A tryptophan on a short helical turn is the landmark of this site, lying beside a hairpin loop of valines, alanine and glycine. The target is a cysteine proteinase inhibitor from a flowering plant of the Pentapetalae, possibly a single domain of it, and the binder is an antibody Fv. All the structures and effects on binding described here come from prediction, with no experiment behind them.

Target: MKLGGVHDLRGNQNSGEIESLARFAIQEHNNKENKVLEFKKIVKAREQVVAGTMYHLTLEAKEGDKTKNFEAKVWVKPWMNFKQLQEFKESSS

Starting design: VH: EVQLVESGAEVKKPGSSVKVSCKASGGTFDNYAFSWVRQAPGQGLEWMGGIRPAYGTSNYAQKFQGRVTITADRSTSTVYMELSGLRSEDTAVYYCARGRDDPDSDALDLWGRGTLVTVSS VL: QSVLTQPPSASGTPGQRVTISCSGSSSNIGRRYVYWYQQLPGTAPKLLIYRNSDRPSGVPDRFSGSKSGTSASLAISGLRSEDEADYYCATADRSLKAIVFGGGTKLTVL

In silico complex, binder last:
Amino acid sequence: MKLGGVHDLRGNQNSGEIESLARFAIQEHNNKENKVLEFKKIVKAREQVVAGTMYHLTLEAKEGDKTKNFEAKVWVKPWMNFKQLQEFKESSS
Amino acid sequence: EVQLVESGAEVKKPGSSVKVSCKASGGTFDNYAFSWVRQAPGQGLEWMGGIRPAYGTSNYAQKFQGRVTITADRSTSTVYMELSGLRSEDTAVYYCARGRDDPDSDALDLWGRGTLVTVSS
Amino acid sequence: QSVLTQPPSASGTPGQRVTISCSGSSSNIGRRYVYWYQQLPGTAPKLLIYRNSDRPSGVPDRFSGSKSGTSASLAISGLRSEDEADYYCATADRSLKAIVFGGGTKLTVL
Repeated sequence: MKLGGVHDLRGNQNSGEIESLARFAIQEHNNKENKVLEFKKIVKAREQVVAGTMYHLTLEAKEGDKTKNFEAKVWVKPWMNFKQLQEFKESSS
Repeated sequence: EVQLVESGAEVKKPGSSVKVSCKASGGTFDNYAFSWVRQAPGQGLEWMGGIRPAYGTSNYAQKFQGRVTITADRSTSTVYMELSGLRSEDTAVYYCARGRDDPDSDALDLWGRGTLVTVSS
Repeated sequence: QSVLTQPPSASGTPGQRVTISCSGSSSNIGRRYVYWYQQLPGTAPKLLIYRNSDRPSGVPDRFSGSKSGTSASLAISGLRSEDEADYYCATADRSLKAIVFGGGTKLTVL
């Protein structure tokens, strides 16, 4: 497997595009797992060269009254108008 | 054998439309992304757009926005490209090509033989 | 005037090593896999190199690809007359949201 290194998107993690991916990840997770997580903010965003881009997002989201951190991987190929949630899990802080 | 079979050559008048088909045989159609790439005589390769048949979503190069439509028919494993408002500079060989759609690779690993579309008055 | 710049031609004699450059930017080669396609006269393009440097089955190891920064290179060692073809680099461009090809390099084997 020859995946590229994971690189920090410092300065770009709060862009509208990255926020859209974060909200997509939460929406996909909520739908798949019958959850009602509410997006709060992006804590960290990194990108990885694959066939396209793999975004590694550290997210803060509200579950009920508790705010928690999650890790999401979103695979994007803009030339195919494509994105897909690859992984979503609660992070251990 | 796995192959992409495109429809036959066409001669078109300026201002008309052409619809080229690309039938995939062998393998699982839904596991691939398909692209249309054209090549004018003596010129290089030019990506027009692509589609993921499993999702029915497509995207087009800016140059062709508004003139190109790429669709797929999953029941016949066929991808289509329709180009409207034809001009003489649209004379080219039109290739369909596919790639496996996963994070490890999406290279265009299989190409059709191409369809010559000639636009002349 | 391609987004990816290749020399329009290259040449070599049998047995020699030739390289073909592909110059791009941070919106494409700098952040995406590079692919190389060989187009023999009168034929469709064929995948030659993927993921910057990998060879599909059936492509001899005298073809090699590399990438550094915003540029890529295809090297052909042990040049043979059957290598006479057009060679295209390709990648995705983030700004254009499209696959882009280089202008192509016609390789002549003398």

Numbering runs sequentially along each chain, not by an antibody scheme, and binder residues are labelled heavy or light. In the starting design, the target's Trp79 lies against light Ala92, light Ile99 and heavy Asn59. The target's hairpin, Val49 to Gly52, meets light Tyr33 and heavy CDR-H3, while its Met80 and Phe82 face heavy CDR-H2. This design is the first baseline, and each variant is compared with the best design up to that point.

Heavy R52K + light R94H is predicted to be advantageous. Heavy Lys52 rests on the target's Met80 and Phe82, as the arginine did. Light His94 still grazes the target's Glu17 and Tyr55 but no longer reaches Glu47. Elsewhere, heavy Tyr55 settles on Phe82, heavy Thr57 hydrogen bonds to the Met80 backbone, and heavy Asp106 lies against the target's Lys77. A smaller residue at heavy 52 may let its loop sit closer, though neither change can be credited alone. Both enter the baseline.

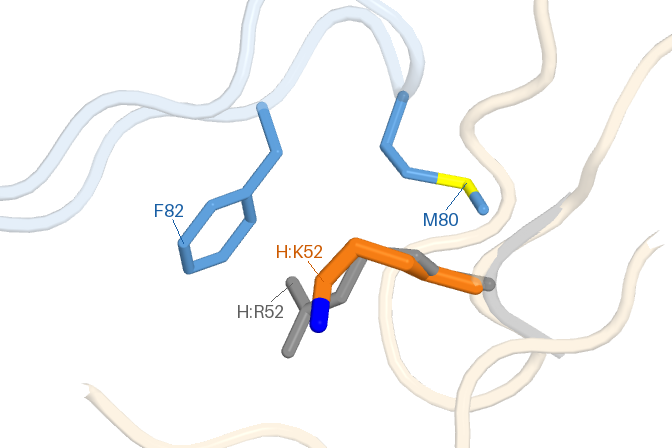
Heavy R52K beside the target's Met80 and Phe82, with the old side chain gray, the new one orange and target residues blue. Only one of the repeated predictions is pictured each time, with dashes for its possible hydrogen bonds; the text follows the consensus of the predictions, so the two can differ.

Heavy P103W + light R31V is predicted to be severely damaging. In the baseline, heavy Pro103 nestles among the target's Val50, Met54 and Trp75 and makes a backbone-to-backbone hydrogen bond with Ala51, while light Arg31 pairs with the target's Glu47. The variant yields no reliable binding arrangement. Tryptophan may be too bulky and valine cannot keep the salt bridge, so either could be responsible.

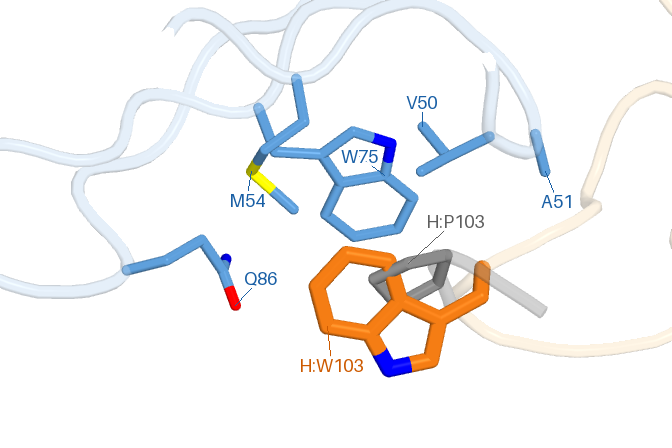
Heavy P103W overlaid on the baseline pose, with the target's Val50, Ala51, Met54, Trp75 and Gln86.

On its own, heavy P103I is predicted to be very damaging, and the Fv cannot be placed with confidence. Isoleucine is hydrophobic, so greasiness is evidently not enough for the patch formed by the target's Val50, Met54 and Trp75. Proline's compact ring restricts the backbone, and I infer that it holds CDR-H3 in the shape needed to bond with Ala51.

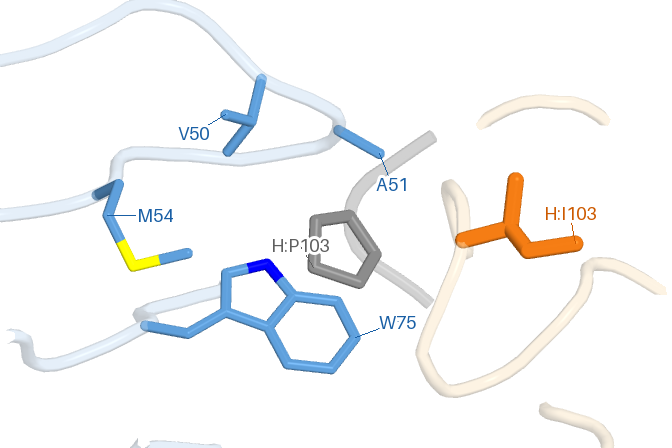
Heavy P103I superimposed on the baseline pose near the target's Val50, Ala51, Met54 and Trp75.

For heavy K52F + heavy P103S, the predicted effect is strongly damaging. With no dependable model of the complex, we cannot tell whether phenylalanine would suit the target's Met80 and Phe82, where the lysine sat. Serine offers neither proline's rigidity nor its nonpolar surface, which could be explanation enough.

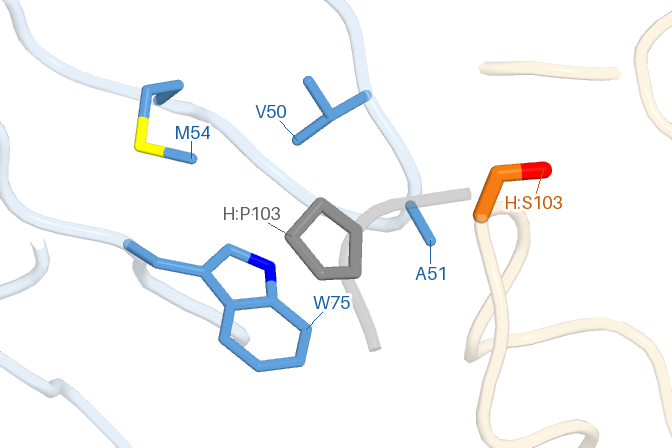
Heavy P103S laid onto the baseline pose, facing the target's Val50, Ala51, Met54 and Trp75.

Heavy D106S + light D54W is predicted to be highly damaging, leaving the binding mode uncertain. Two salt bridges are removed at once: heavy Asp106 paired with the target's Lys77 while resting on Ala51, and light Asp54 paired with its Lys2. Losing acidic partners for these lysines is a plausible cause, but so is the added bulk of tryptophan.

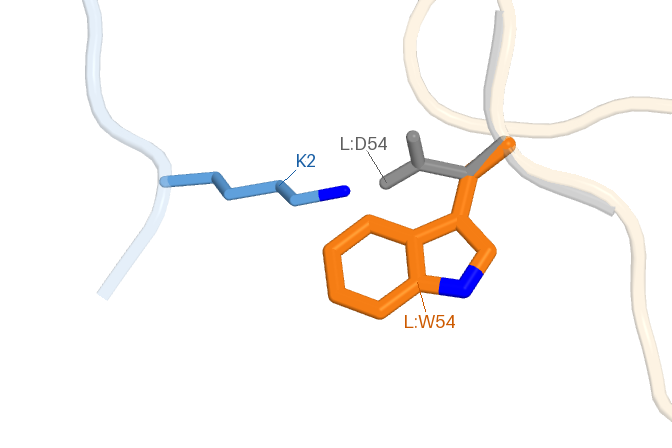
Light D54W placed on the baseline pose next to the target's Lys2.

Light R32Y is predicted to be advantageous. The CDR-L1 arginine hydrogen bonded to the target's Thr53 and leaned on Trp79; tyrosine gives up that bond and lies against both Gly52 and Trp79. Glycine leaves the hairpin backbone exposed, and a neutral side chain probably covers it more comfortably than a charged one.

The rest of the interface shifts too. Heavy Asn59 gains a hydrogen bond to the Trp79 backbone, and heavy Lys52 comes close to the like-charged Lys77 of the target. Heavy Ala33 and Thr57 lose their hold on Met80, and light Arg31 loses its salt bridge to Glu47. The tyrosine is carried forward.

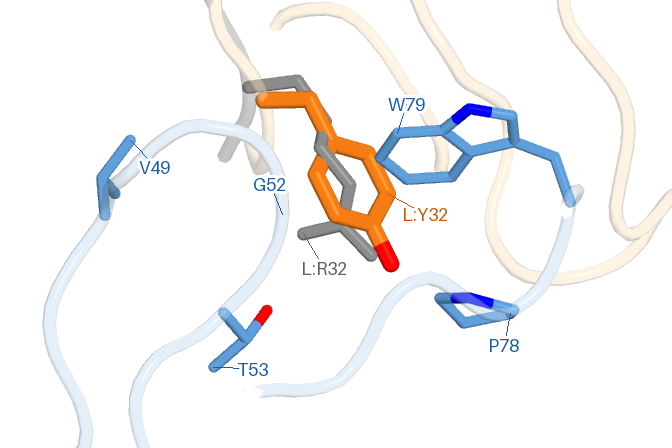
Light R32Y among the target's Val49, Gly52, Thr53, Pro78 and Trp79.

The pair light Y33K + light I99T is predicted to be damaging. Light Tyr33 spanned the target's Val49, Val50 and Ala51, whereas lysine reaches only Val49. Light Ile99 supported the target's Trp79, which the shorter, more polar threonine merely brushes. Both changes strip away nonpolar contact, and their shares of the loss cannot be separated.

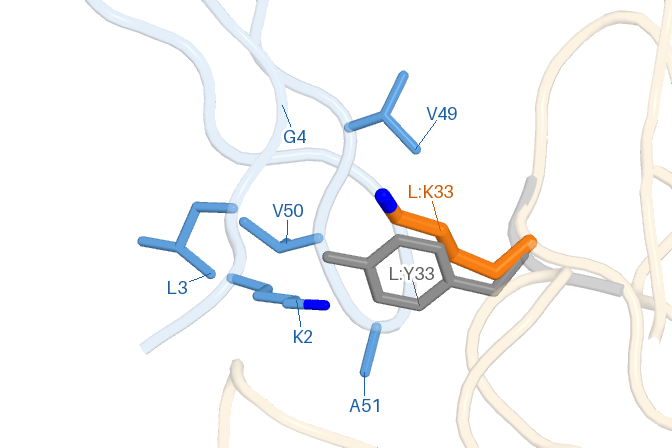
Light Y33K with the target's Lys2 to Gly4 and Val49 to Ala51.

Heavy P103S + heavy S105N is predicted to be severely damaging, with no trustworthy placement on the target. Heavy Ser105 made only glancing contact with the target's Ala51, so suspicion falls mainly on the lost proline, although asparagine could also disturb the loop.

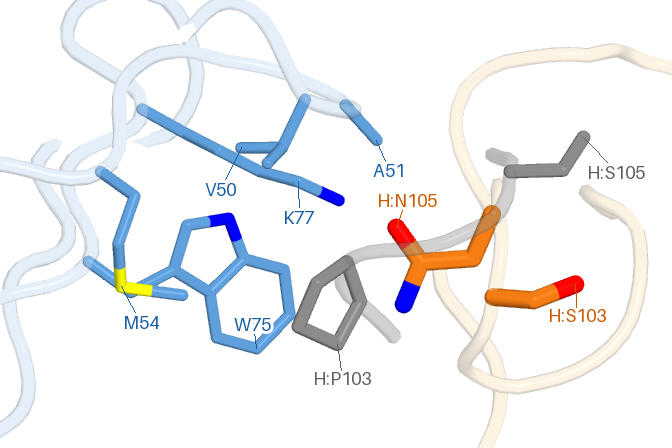
Heavy P103S + heavy S105N overlaid on the baseline pose, with the target's Val50, Ala51, Met54, Trp75 and Lys77.

Light S53M + light D54V is predicted to be tolerated, performing about as well as the baseline, which stays in place. Neither CDR-L2 position holds a steady target contact before or after. Light Asp54 no longer pairs with the target's Lys2 in this baseline, so there is no salt bridge to lose.

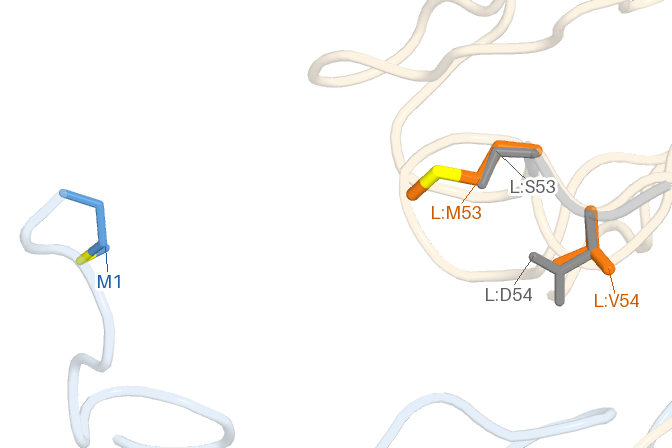
Light S53M + light D54V shown with the target's Met1.

With heavy P103V + light G30K, the prediction is very damaging and the pose unresolved. Light Gly30 made a backbone hydrogen bond to the target's Arg10, and lysine would bring a like charge there. Valine, though close to proline in size, lacks the ring that presumably shapes CDR-H3 against the hairpin. Either change could contribute.

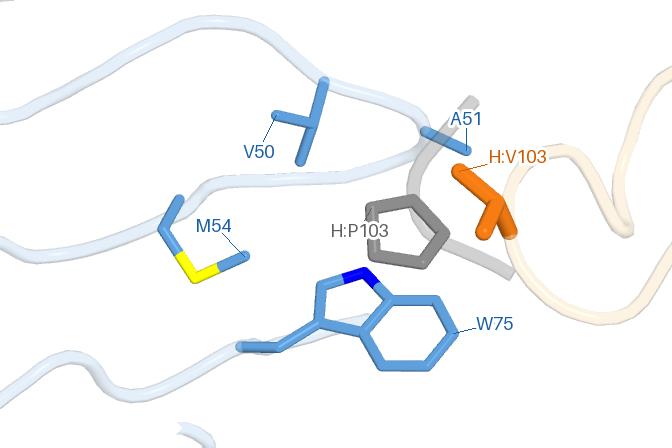
Heavy P103V superimposed on the baseline pose beside the target's Val50, Ala51, Met54 and Trp75.

Heavy I51L + light R51K is predicted to be tolerated, without a gain that would replace the baseline. Heavy 51 only skims the target's Met80 as either residue, and light 51 has no lasting contact. These conservative changes at the margin leave the interface much as it was.

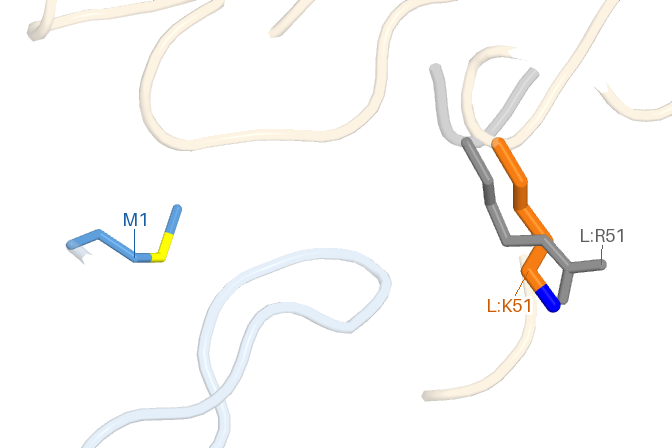
Light R51K shown with the target's Met1.

Heavy P103I + heavy S105I is predicted to be strongly damaging. No convincing complex emerges, just as with heavy P103I alone. Adding a hydrophobic side chain where serine grazed the target's Ala51 does not make up for the proline.

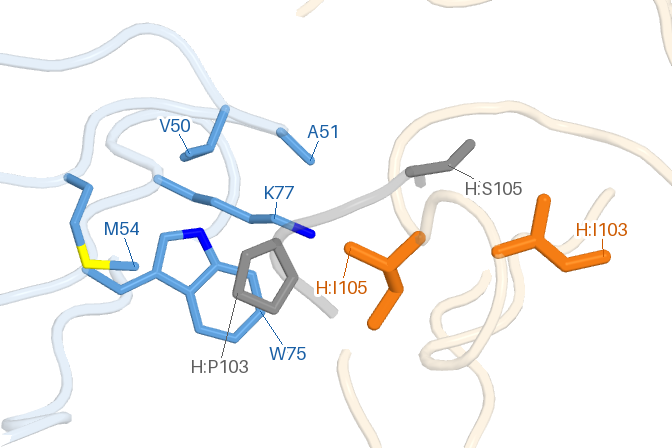
Heavy P103I + heavy S105I laid onto the baseline pose, with the target's Val50, Ala51, Met54, Trp75 and Lys77.

Heavy K52I + heavy D101N is predicted to be advantageous. Isoleucine keeps the packing on the target's Met80 and Phe82 while removing a positive charge from beside its Lys77. Heavy Asn101 trades the aspartate's salt bridge with Lys77 for a hydrogen bond and adds contact with the target's Trp75. Heavy Asp106 loses some packing on Lys77 but keeps its salt bridge. Neutral residues may suit this largely hydrophobic surface better, though the two changes are only seen together. Both join the baseline.

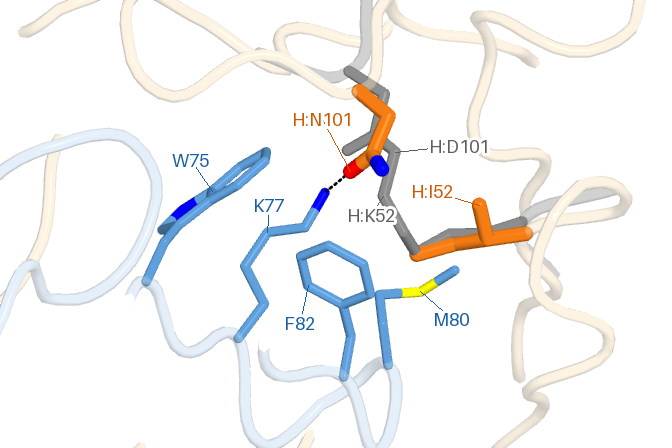
Heavy K52I + heavy D101N with the target's Trp75, Lys77, Met80 and Phe82.

Light Y32F is predicted to be tolerated, with no clear difference. Phenylalanine covers the target's Gly52 and Trp79 as tyrosine does, suggesting that the hydroxyl contributes little. The baseline keeps its tyrosine.

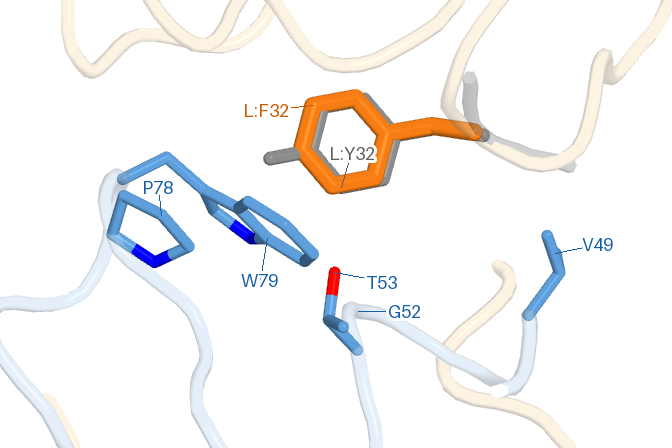
Light Y32F near the target's Val49, Gly52, Thr53, Pro78 and Trp79.

For light Y32Q, the prediction is that it is tolerated, level with the baseline and not adopted. Glutamine retains the contacts with the target's Gly52 and Trp79 and adds a hydrogen bond to the Gly52 backbone. Light Arg31 meanwhile moves against the target's Arg10, a pairing of like charges that may offset any benefit. An aromatic ring appears unnecessary here: what the three comparable residues share is neutrality and enough length to touch both partners.

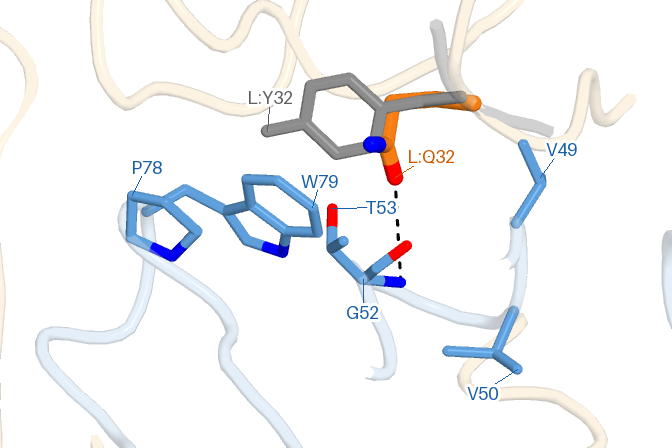
Light Y32Q beside the target's Val49, Val50, Gly52, Thr53, Pro78 and Trp79.

Heavy D106E is predicted to be tolerated, leaving the baseline unchanged. The longer glutamate preserves the salt bridge with the target's Lys77 and packs along that lysine in place of Ala51. The charge seems to matter more than the exact reach.

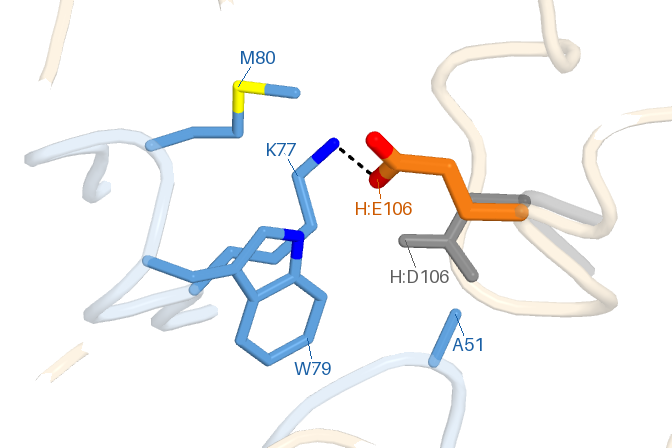
Heavy D106E with the target's Ala51, Lys77, Trp79 and Met80.

Heavy A33F is predicted to be tolerated but no better, and is not kept. Despite its size, this CDR-H1 phenylalanine only brushes the target's Lys77 and Met80, as alanine did. Heavy Ser58 and Asn59 pick up hydrogen bonds to the target's Asn81, and the contacts do not explain why these bring no gain.

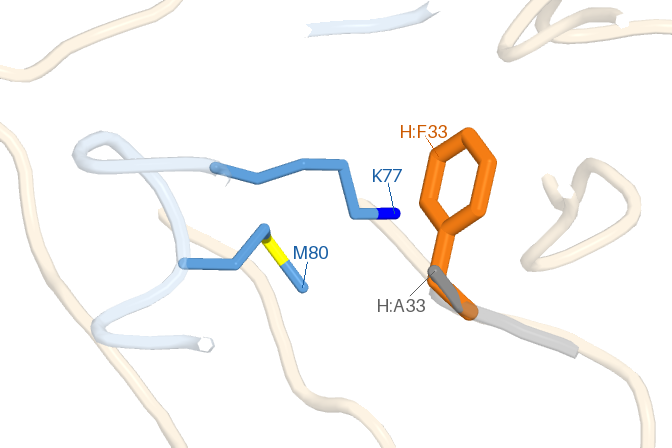
Heavy A33F next to the target's Lys77 and Met80.

The best design overall is the baseline reached with heavy K52I + heavy D101N. Relative to the start it carries heavy R52I + heavy D101N + light R32Y + light R94H, and it is predicted to bind far better, with a confidently modelled interface.

Final design: VH: EVQLVESGAEVKKPGSSVKVSCKASGGTFDNYAFSWVRQAPGQGLEWMGGIIPAYGTSNYAQKFQGRVTITADRSTSTVYMELSGLRSEDTAVYYCARGRNDPDSDALDLWGRGTLVTVSS VL: QSVLTQPPSASGTPGQRVTISCSGSSSNIGRYYVYWYQQLPGTAPKLLIYRNSDRPSGVPDRFSGSKSGTSASLAISGLRSEDEADYYCATADHSLKAIVFGGGTKLTVL

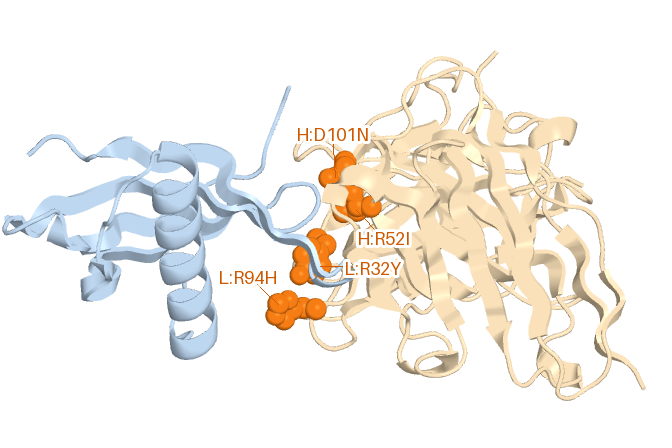
The whole final complex, with the target pale blue, the binder pale orange and side chains that differ from the start as orange spheres.

The predictions favor a binder that grips the target's hairpin and its Trp79 together. Proline at heavy 103 is the clearest requirement, packing on Met54 and Trp75 and bonding to the Ala51 backbone. Light 33 appears to want a broad ring across Val49 to Ala51, and light 32 a neutral side chain, whether Tyr, Phe or Gln, against Gly52 and Trp79. Around that tryptophan, the favored design keeps heavy Trp47, heavy Asn59, light Ala92 and light Ile99, with light Lys97 on the target's Pro78.

On the neighboring patch, the predictions favor isoleucine at heavy 52 against the target's Met80 and Phe82, together with asparagine at heavy 101 and an acid at heavy 106 to satisfy Lys77. Heavy Tyr55 adds packing on Phe82 and a hydrogen bond to Gln84. They argue against replacing the proline, thinning the nonpolar cover on the hairpin and Trp79, or removing both acids from heavy 106 and light 54 while they form salt bridges. Positive charge close to the target's Lys77 is probably best avoided, and changes at positions that scarcely reach the target offer little predicted return.